# Reading a nanobody interface, one variant at a time

The target is a bacterial 4a-hydroxytetrahydrobiopterin dehydratase, an enzyme that helps recycle a pterin cofactor. The binder is a nanobody, whose CDR loops do most of the touching. Everything below about structure or binding comes from a prediction model: plausible estimates, with nothing measured at the bench.

Target sequence: MWTEENNRLRRTFVFKDFQEAFAFMTRVAFLAEAQNHHPNWSNVYNQVTIELTTHDAGNIVTEKDRKLAQSIDQLIP

Starting design: QVQLVESGGGLVQAGDSLRLSCAASGRISSNYIMAWFRQAPGKEREFVAAILLSNGNTYYADSVRGRFTISKDNAKNTVNLRMNSLKSEDTAIYYCAAQEIVRPVALEEPGDYKYWGQGTQVTVSS

This is the structural model for those sequences.
Amino acid sequence: MWTEENNRLRRTFVFKDFQEAFAFMTRVAFLAEAQNHHPNWSNVYNQVTIELTTHDAGNIVTEKDRKLAQSIDQLIP
Amino acid sequence: QVQLVESGGGLVQAGDSLRLSCAASGRISSNYIMAWFRQAPGKEREFVAAILLSNGNTYYADSVRGRFTISKDNAKNTVNLRMNSLKSEDTAIYYCAAQEIVRPVALEEPGDYKYWGQGTQVTVSS
């Protein structure tokens, strides 16, 4: 489940190696562009941390954030 | 195949420090992630901290960052949680968990961890 704190959704994914983490980030980028909704995220080695909030709505969690979060979860087998 | 035993819980005052230990036995290897979760009464288990056994990288929930430190002792197969500046909201049962990284792990998701200890109670009085 995505944690909802400080008006953002956050989730951290840990992968076997950097190659799998980067491939995941690439797929997230395509989802983000297709939905015109982009994460604040970081990557260190095999870790990807994703934060979602809606700036246009005053930096709160909206259905745009929840839709992208659901799409991201569907990338994980 | 992996057994986890927590220790070090107790009753303390706000502002105090406490150290939890998780002893791991069985077939644990460097490709495991070990984590602490906690559960307050009437709430769901929430992520506290994690450490990758392969490289020692650590991860913290926002609510504990700067106050808690997770570390490992490879010689003793233990993972420790040093809890400083304790608050009443830290009162919970603390669980040790472990998961082999053979597939992506959502670090904060309790359902992604296969092995669990029985928990140790931490009570912080004001």

Residues are counted sequentially along each chain, so nanobody numbers may differ from standard antibody schemes.

In the starting pose, CDR3 lies along a strand of the target. The binder's V105 and L107 pair backbone to backbone with the target's V14 and T12. Around them, the binder's I101 packs on the target's V14 and F15, and P104 covers the target's F15 and I76. At one end, the binder's E108 hydrogen-bonds to the target's T12, while E109 forms a salt bridge with the target's R11 and a hydrogen bond to the backbone of M1. CDR2 contributes Y59, which touches the target's Q47. Just beyond it, the framework residue D62 pairs with the target's R10, although the target's E5, another acid, is also close. This design is the first baseline.

## The middle of CDR3 and its CDR2 neighbor

Q: The variant R103L + L107R changes two CDR3 positions, removing an arginine at one and introducing one at the other. How does the target's strand receive it?

A: It is predicted to bind far worse, so the baseline stays. The old L107 packs on the target's T12 and V14 as well as pairing with T12 through its backbone, whereas R103 only grazes V14. In the variant, neither new residue has a placement the model is sure of. A long charged side chain may suit the spot beside V14 poorly, but the two substitutions are not separated here.

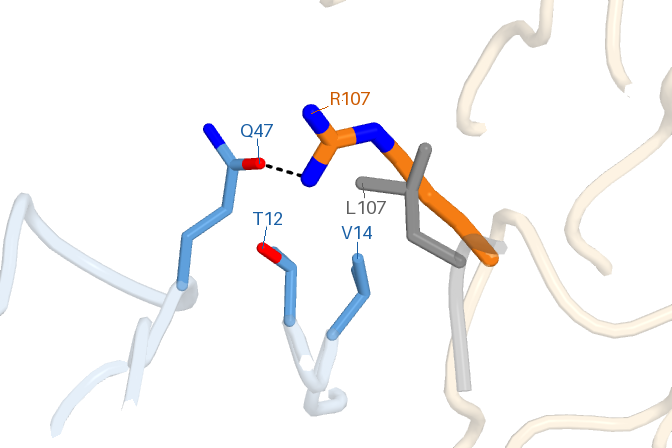
Close-up of L107R, with the old side chain in gray, the new one in orange and the target's T12, V14 and Q47 in blue. Only one of the repeated predictions is pictured each time, with dashes for its possible hydrogen bonds; the description keeps to bonds found in a majority of the models.

Q: L52Q + L107V puts a polar side chain in CDR2 and a smaller hydrophobic one in the middle of CDR3. What happens?

A: This variant is predicted to bind better and becomes the baseline. V107 keeps the backbone pairing with the target's T12 and the packing on T12 and V14. L52 makes only slight contact with the target's V14 and N46, while Q52 hydrogen-bonds to N46. The binder's Y59 also comes to rest on T12. A polar group facing polar N46 is a sensible reason for the gain, though the pair was tried together.

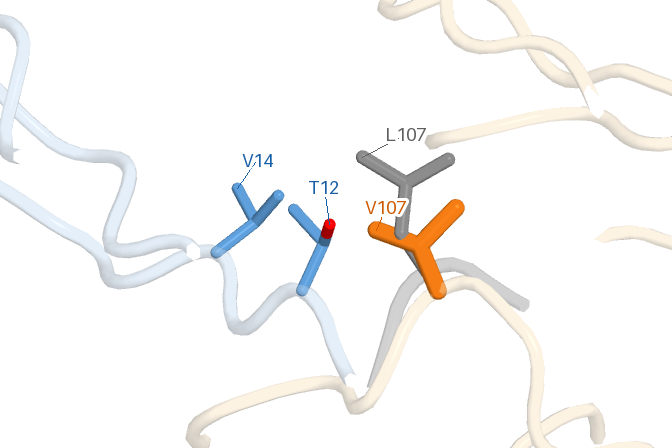
Close-up of L107V beside the target's T12 and V14.

## The acidic end of CDR3

Q: E109D shortens an acidic side chain near the end of CDR3 but keeps its charge. Does the length matter?

A: Hardly: the variant is predicted to bind about as well as the baseline, which is kept. D109 retains both the salt bridge with the target's R11 and the hydrogen bond to the backbone of M1. Nearby, the binder's D62 gains a hydrogen bond to the target's N6, while A106 loses its packing on R11. The shared negative charge probably explains the similar result.

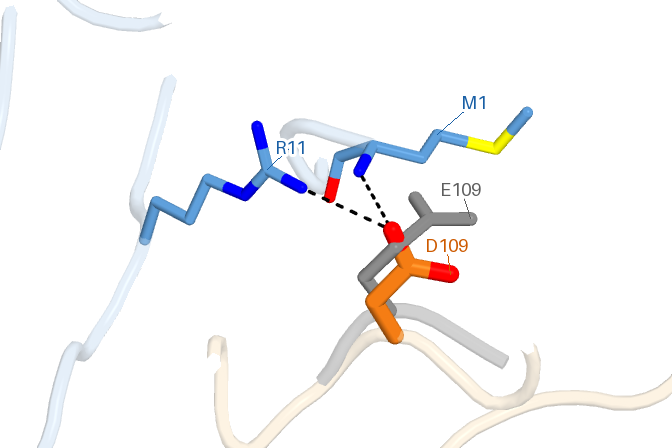
Close-up of E109D beside the target's M1 and R11.

Q: V105M + V107N alters both CDR3 residues that pair with the target's strand. One substitution is hydrophobic for hydrophobic, the other polar for hydrophobic. Does the pairing hold?

A: The variant is predicted to bind far worse, and the baseline is unchanged. Before the change, V105 pairs with the backbone of the target's V14, and V107 pairs with that of T12 while packing on both residues. Afterward, the model gives no dependable position for either. Asparagine's polarity may be a poor match for V14, but methionine could share the blame.

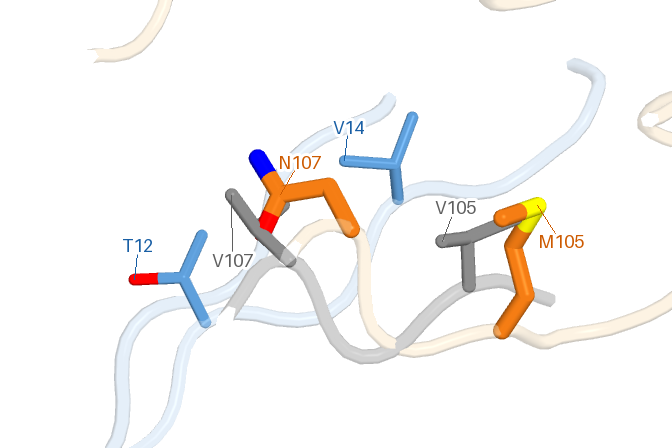
Close-up of V107N and V105M beside the target's T12 and V14.

Q: E108Y replaces an acid with a large aromatic side chain, next door to E109. Can the ring take the acid's place?

A: Not according to the model, which expects this variant to bind far worse; the baseline stays. E108 packs on the target's R11 and T12 and hydrogen-bonds to T12, through both its side chain and its backbone. Y108 has no reliable placement at all. The bulk of the ring may be hard to accommodate so close to the strand.

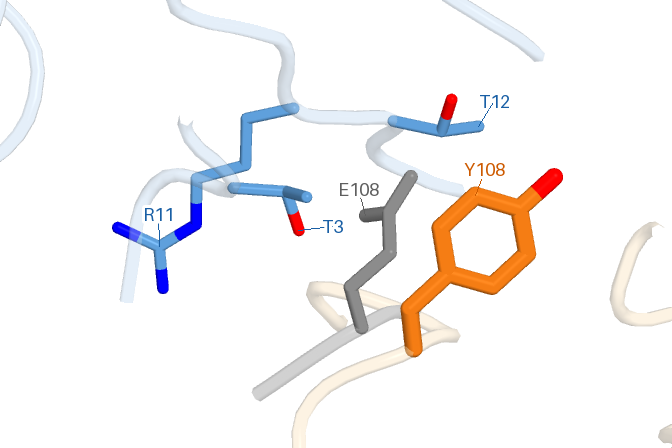
Close-up of E108Y beside the target's T3, R11 and T12.

## The outer edge of CDR2

Q: N57Y places an aromatic residue in CDR2, where a small polar one had been. Is there a surface for it to use?

A: There seems to be, since the variant is predicted to bind better and is carried forward as the baseline. N57 does little more than brush the target's Q47. Y57 instead packs on the target's V44 and Y45. The likely reason is size: the ring offers far more surface to these two residues.

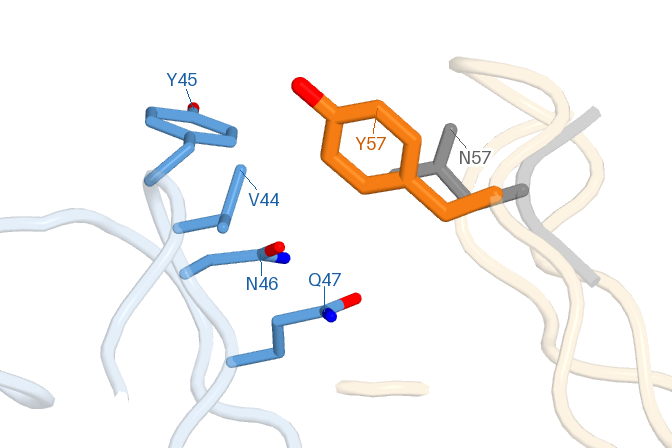
Close-up of N57Y beside the target's V44, Y45, N46 and Q47.

Q: N55F + V105P adds another aromatic side chain to CDR2 and puts a proline in CDR3. How do these combine?

A: Badly, by prediction: the variant is expected to bind far worse, so the baseline holds. N55 has only light contact with the target's Y45 and N46, but V105 pairs backbone to backbone with V14. The model is unsure where either replacement sits. Proline often disrupts paired backbones, which makes it a plausible culprit, yet N55F is not tested alone.

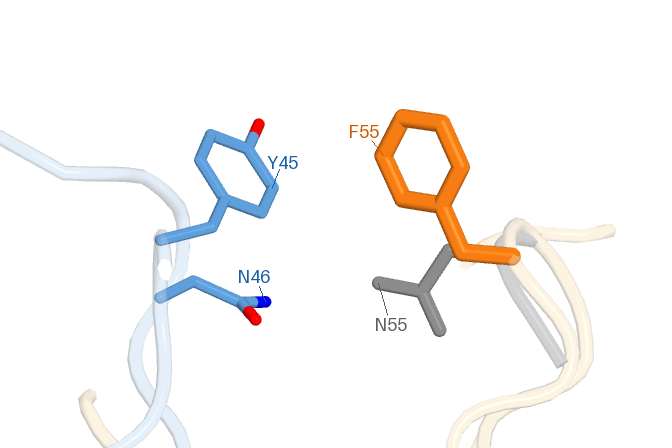
Close-up of N55F, laid onto the earlier design's pose, beside the target's Y45 and N46.

## The tip of CDR3

Q: R103Y + P104V changes two neighbors at the CDR3 tip, exchanging a charged residue for an aromatic one and a proline for a valine. What does the target make of them?

A: The pair is predicted to bind better, and both substitutions enter the baseline. R103 had barely reached the target's V14. Y103 packs on the target's F15, E20 and P77, and its backbone pairs with that of K16. V104 still covers F15 and I76, giving up P77 but gaining F13. More hydrophobic and aromatic surface against F15 is a reasonable explanation, without dividing the credit.

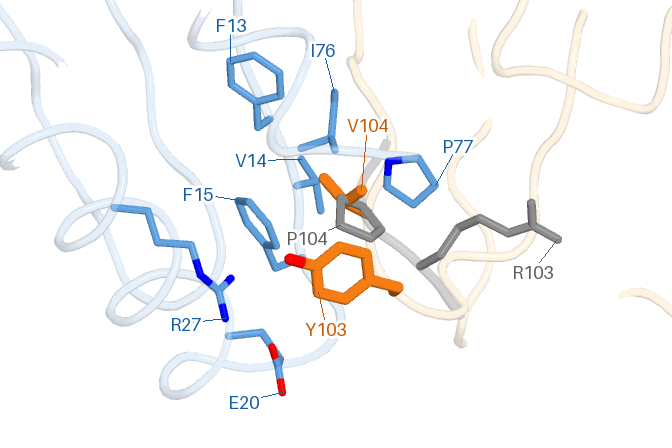
Close-up of P104V and R103Y beside the target's F13, V14, F15, E20, R27, I76 and P77.

Q: V102Y + A106Y brings two more tyrosines into CDR3, each replacing a smaller side chain. Does extra aromatic surface help here too?

A: No, the variant is predicted to bind far worse, and the baseline remains. The contacts do not explain why. Y102 stays at the margin of the target's K16, just as V102 did, and Y106 touches more than A106, adding R11 and I76 to F13. Crowding is possible, but it is only a guess.

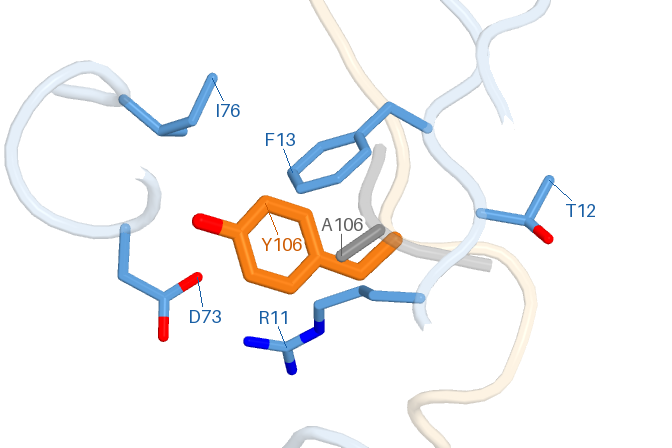
Close-up of A106Y beside the target's R11, T12, F13, D73 and I76.

Q: I101N, a single substitution, puts a polar side chain where CDR3 meets the target's V14 and F15. Is the position forgiving?

A: Apparently not: this variant is predicted to bind far worse, leaving the baseline as it was. I101 packs on both target residues, whereas N101 cannot be placed with confidence. Asparagine is a poor hydrophobic partner for valine and phenylalanine, and here no second substitution clouds the reading.

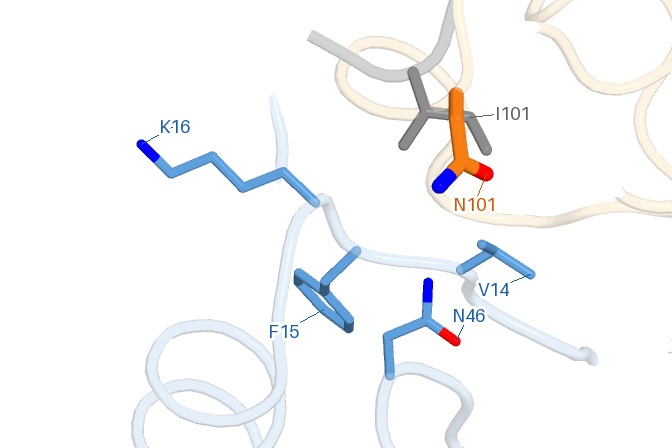
Close-up of I101N, laid onto the earlier design's pose, beside the target's V14, F15, K16 and N46.

## Back to the arginine-facing end

Q: A106E + E108Y moves an acid to position 106 and places tyrosine at 108. Can the new acid make up for the old one?

A: It falls short, as the variant is predicted to bind worse and the baseline is retained. E106 does gain a salt bridge with the target's R11 and a hydrogen bond to the backbone of M1. But Y108 merely skims T12, where E108 had packed on T3, R11 and T12 and hydrogen-bonded to T12. The binder's D62 also loses its salt bridge with R10, and Q52 and Y59 lose packing. Tyrosine's bulk may again be the difficulty, though the pair hides each part's share.

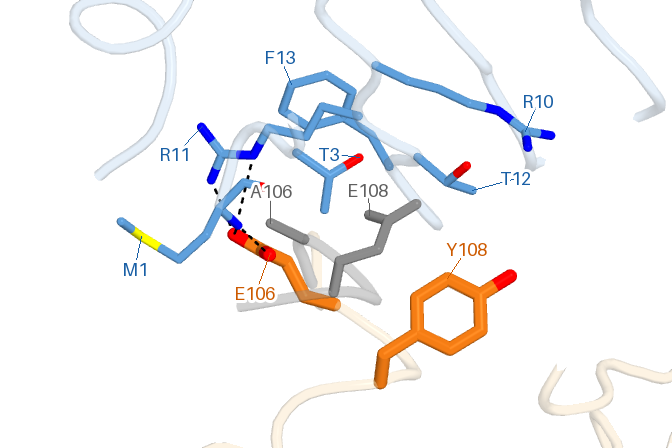
Close-up of A106E and E108Y beside the target's M1, T3, R10, R11, T12 and F13.

Q: E108G strips the side chain from position 108 altogether. How much was it worth?

A: Little, it seems: the variant is predicted to bind about equally well, and the baseline is kept. G108 has no lasting contact with the target, so E108's packing and hydrogen bonds all disappear. This suggests that those contacts add little, and that tyrosine's trouble here lies more in its size than in the loss of the acid.

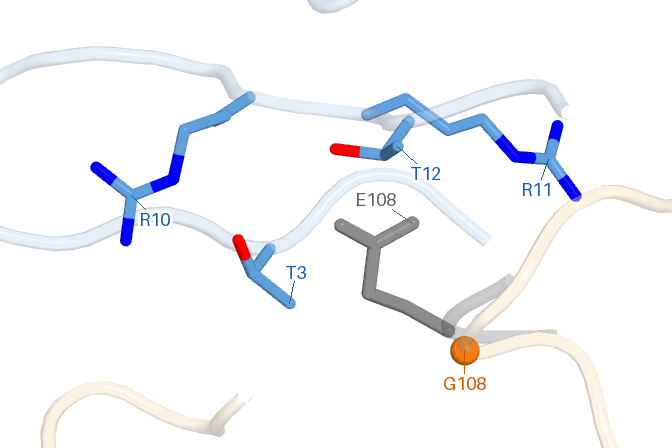
Close-up of E108G beside the target's T3, R10, R11 and T12.

Q: V107N + E109H makes one CDR3 position polar and swaps the acid at 109 for histidine. Does the end of the loop stay in place?

A: Much of its contact goes, and the variant is predicted to bind far worse; the baseline stands. N107 still packs on the target's V14 but loses the backbone pairing with T12. H109 lies near M1 without the salt bridge to R11, and E108 loses its hold on T12. Histidine lacks the negative charge that suits R11, though N107 may matter just as much.

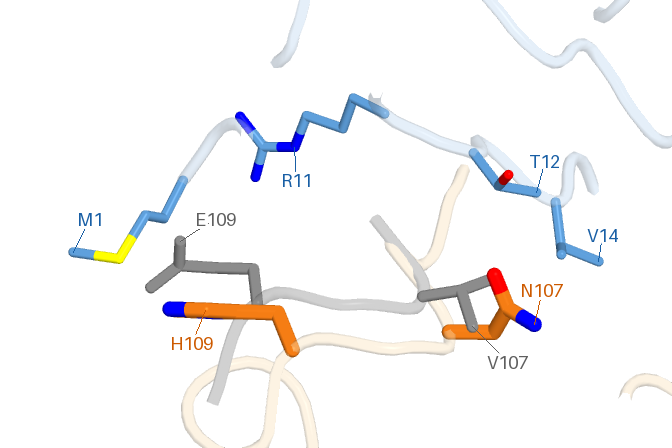
Close-up of V107N and E109H beside the target's M1, R11, T12 and V14.

## The tip and CDR2 revisited

Q: Y103V trims the aromatic residue at the CDR3 tip to a small hydrophobic one. Is the ring needed?

A: It appears useful, because the variant is predicted to bind worse and the baseline keeps Y103. V103 preserves the backbone pairing with the target's K16 but loses the packing on F15, E20 and P77. V104 picks up P77, which does not make up the difference. Valine is probably too small to cover this patch.

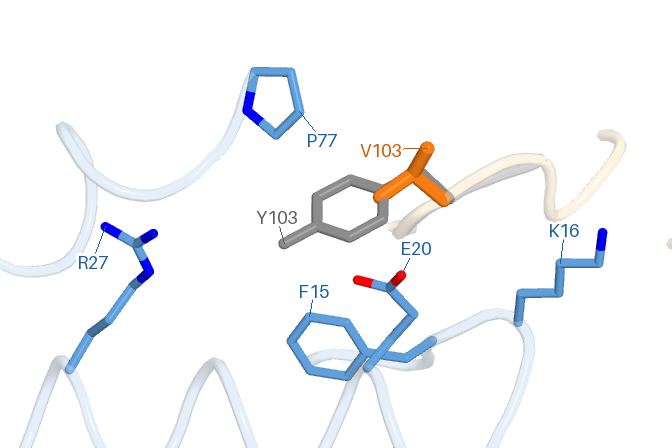
Close-up of Y103V beside the target's F15, K16, E20, R27 and P77.

Q: Q52L + V107L returns both positions to the leucines of the starting design, now in a changed setting. Do they still cost anything?

A: Yes, the variant is predicted to bind worse, so the baseline stays. L107 makes the same contacts with the target's T12 and V14 as V107. L52 still packs on V14 but loses the hydrogen bond to N46. That lost polar contact is the clearest candidate, though the effect of L107 cannot be excluded.

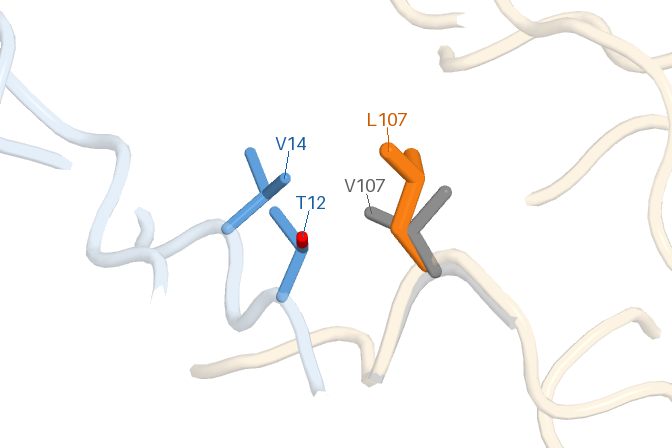
Close-up of V107L beside the target's T12 and V14.

Q: Q52D keeps position 52 polar but makes it shorter and negatively charged. Is that enough?

A: Just about: it is predicted to bind on a par with the baseline, which is not replaced. D52 keeps the hydrogen bond to the target's N46 but no longer packs on V14. The binder's N55 gains a bond to N46, while Y59 loses one to Q47. Either polar side chain seems able to serve N46.

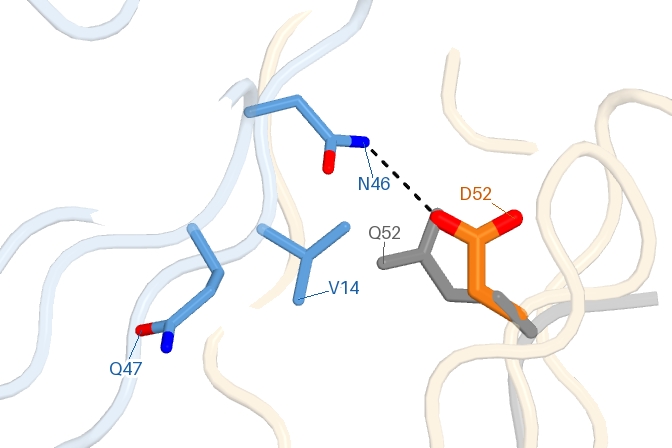
Close-up of Q52D beside the target's V14, N46 and Q47.

Q: Y59V removes a large ring from CDR2, along with its hydroxyl group. What becomes of the contacts around it?

A: They rearrange, and the variant is predicted to bind better, so V59 joins the baseline. Y59 packs on the target's T12, V14 and Q47 and hydrogen-bonds to Q47; V59 keeps only T12. Its neighbors take over: Q52 and the backbone of T58 hydrogen-bond to Q47, and N55 to N46. The smaller side chain may leave them room to do so.

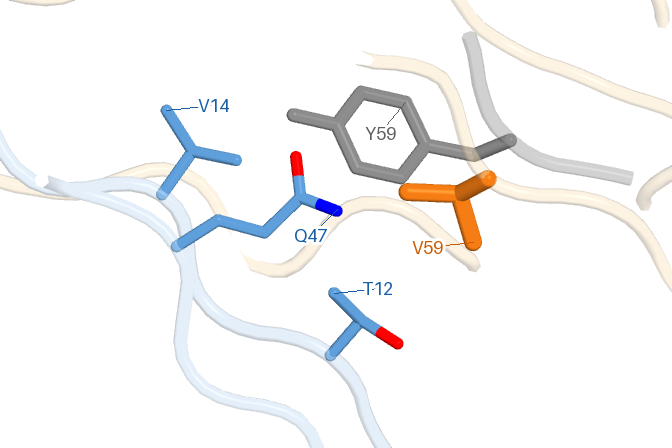
Close-up of Y59V beside the target's T12, V14 and Q47.

## The whole interface

The best design overall is this last baseline, which combines L52Q, N57Y, Y59V, R103Y, P104V and L107V. It is predicted to bind far better than the starting design.

Final design: QVQLVESGGGLVQAGDSLRLSCAASGRISSNYIMAWFRQAPGKEREFVAAIQLSNGYTVYADSVRGRFTISKDNAKNTVNLRMNSLKSEDTAIYYCAAQEIVYVVAVEEPGDYKYWGQGTQVTVSS

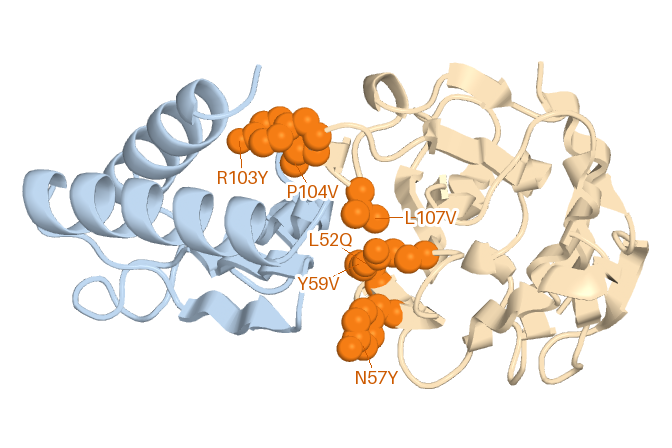
The whole final complex, with the target in pale blue, the binder in pale orange and the side chains that differ from the start as orange spheres.

## What this target wants from a binder

The predictions favor a CDR3 that pairs with the target's strand and covers its hydrophobic side chains. Position 101 wants a hydrophobic residue against V14 and F15; asparagine there is costly on its own. Position 103 favors an aromatic ring over F15 and P77, since valine does worse. Valine at 104 suits F13, F15 and I76, although it arrives together with Y103.

At 107, valine is the safest choice. Arginine and asparagine appear only in failing pairs, so the case against them is strong but shared. Valine at 105 is best left alone for the same reason: methionine and proline each fail in company.

Near the target's R11, position 109 should stay acidic, with aspartate as good as glutamate. Position 108 tolerates glycine but not, it seems, tyrosine. Small alanine at 106 remains the cautious choice, as both larger replacements come in losing pairs.

In CDR2, position 52 favors a polar side chain for N46, position 57 an aromatic one for V44 and Y45, and position 59 a small hydrophobic one that lets its neighbors reach Q47. The broader lesson is to match each side chain to its own patch: a ring that helps at 57 or 103 can be a burden elsewhere.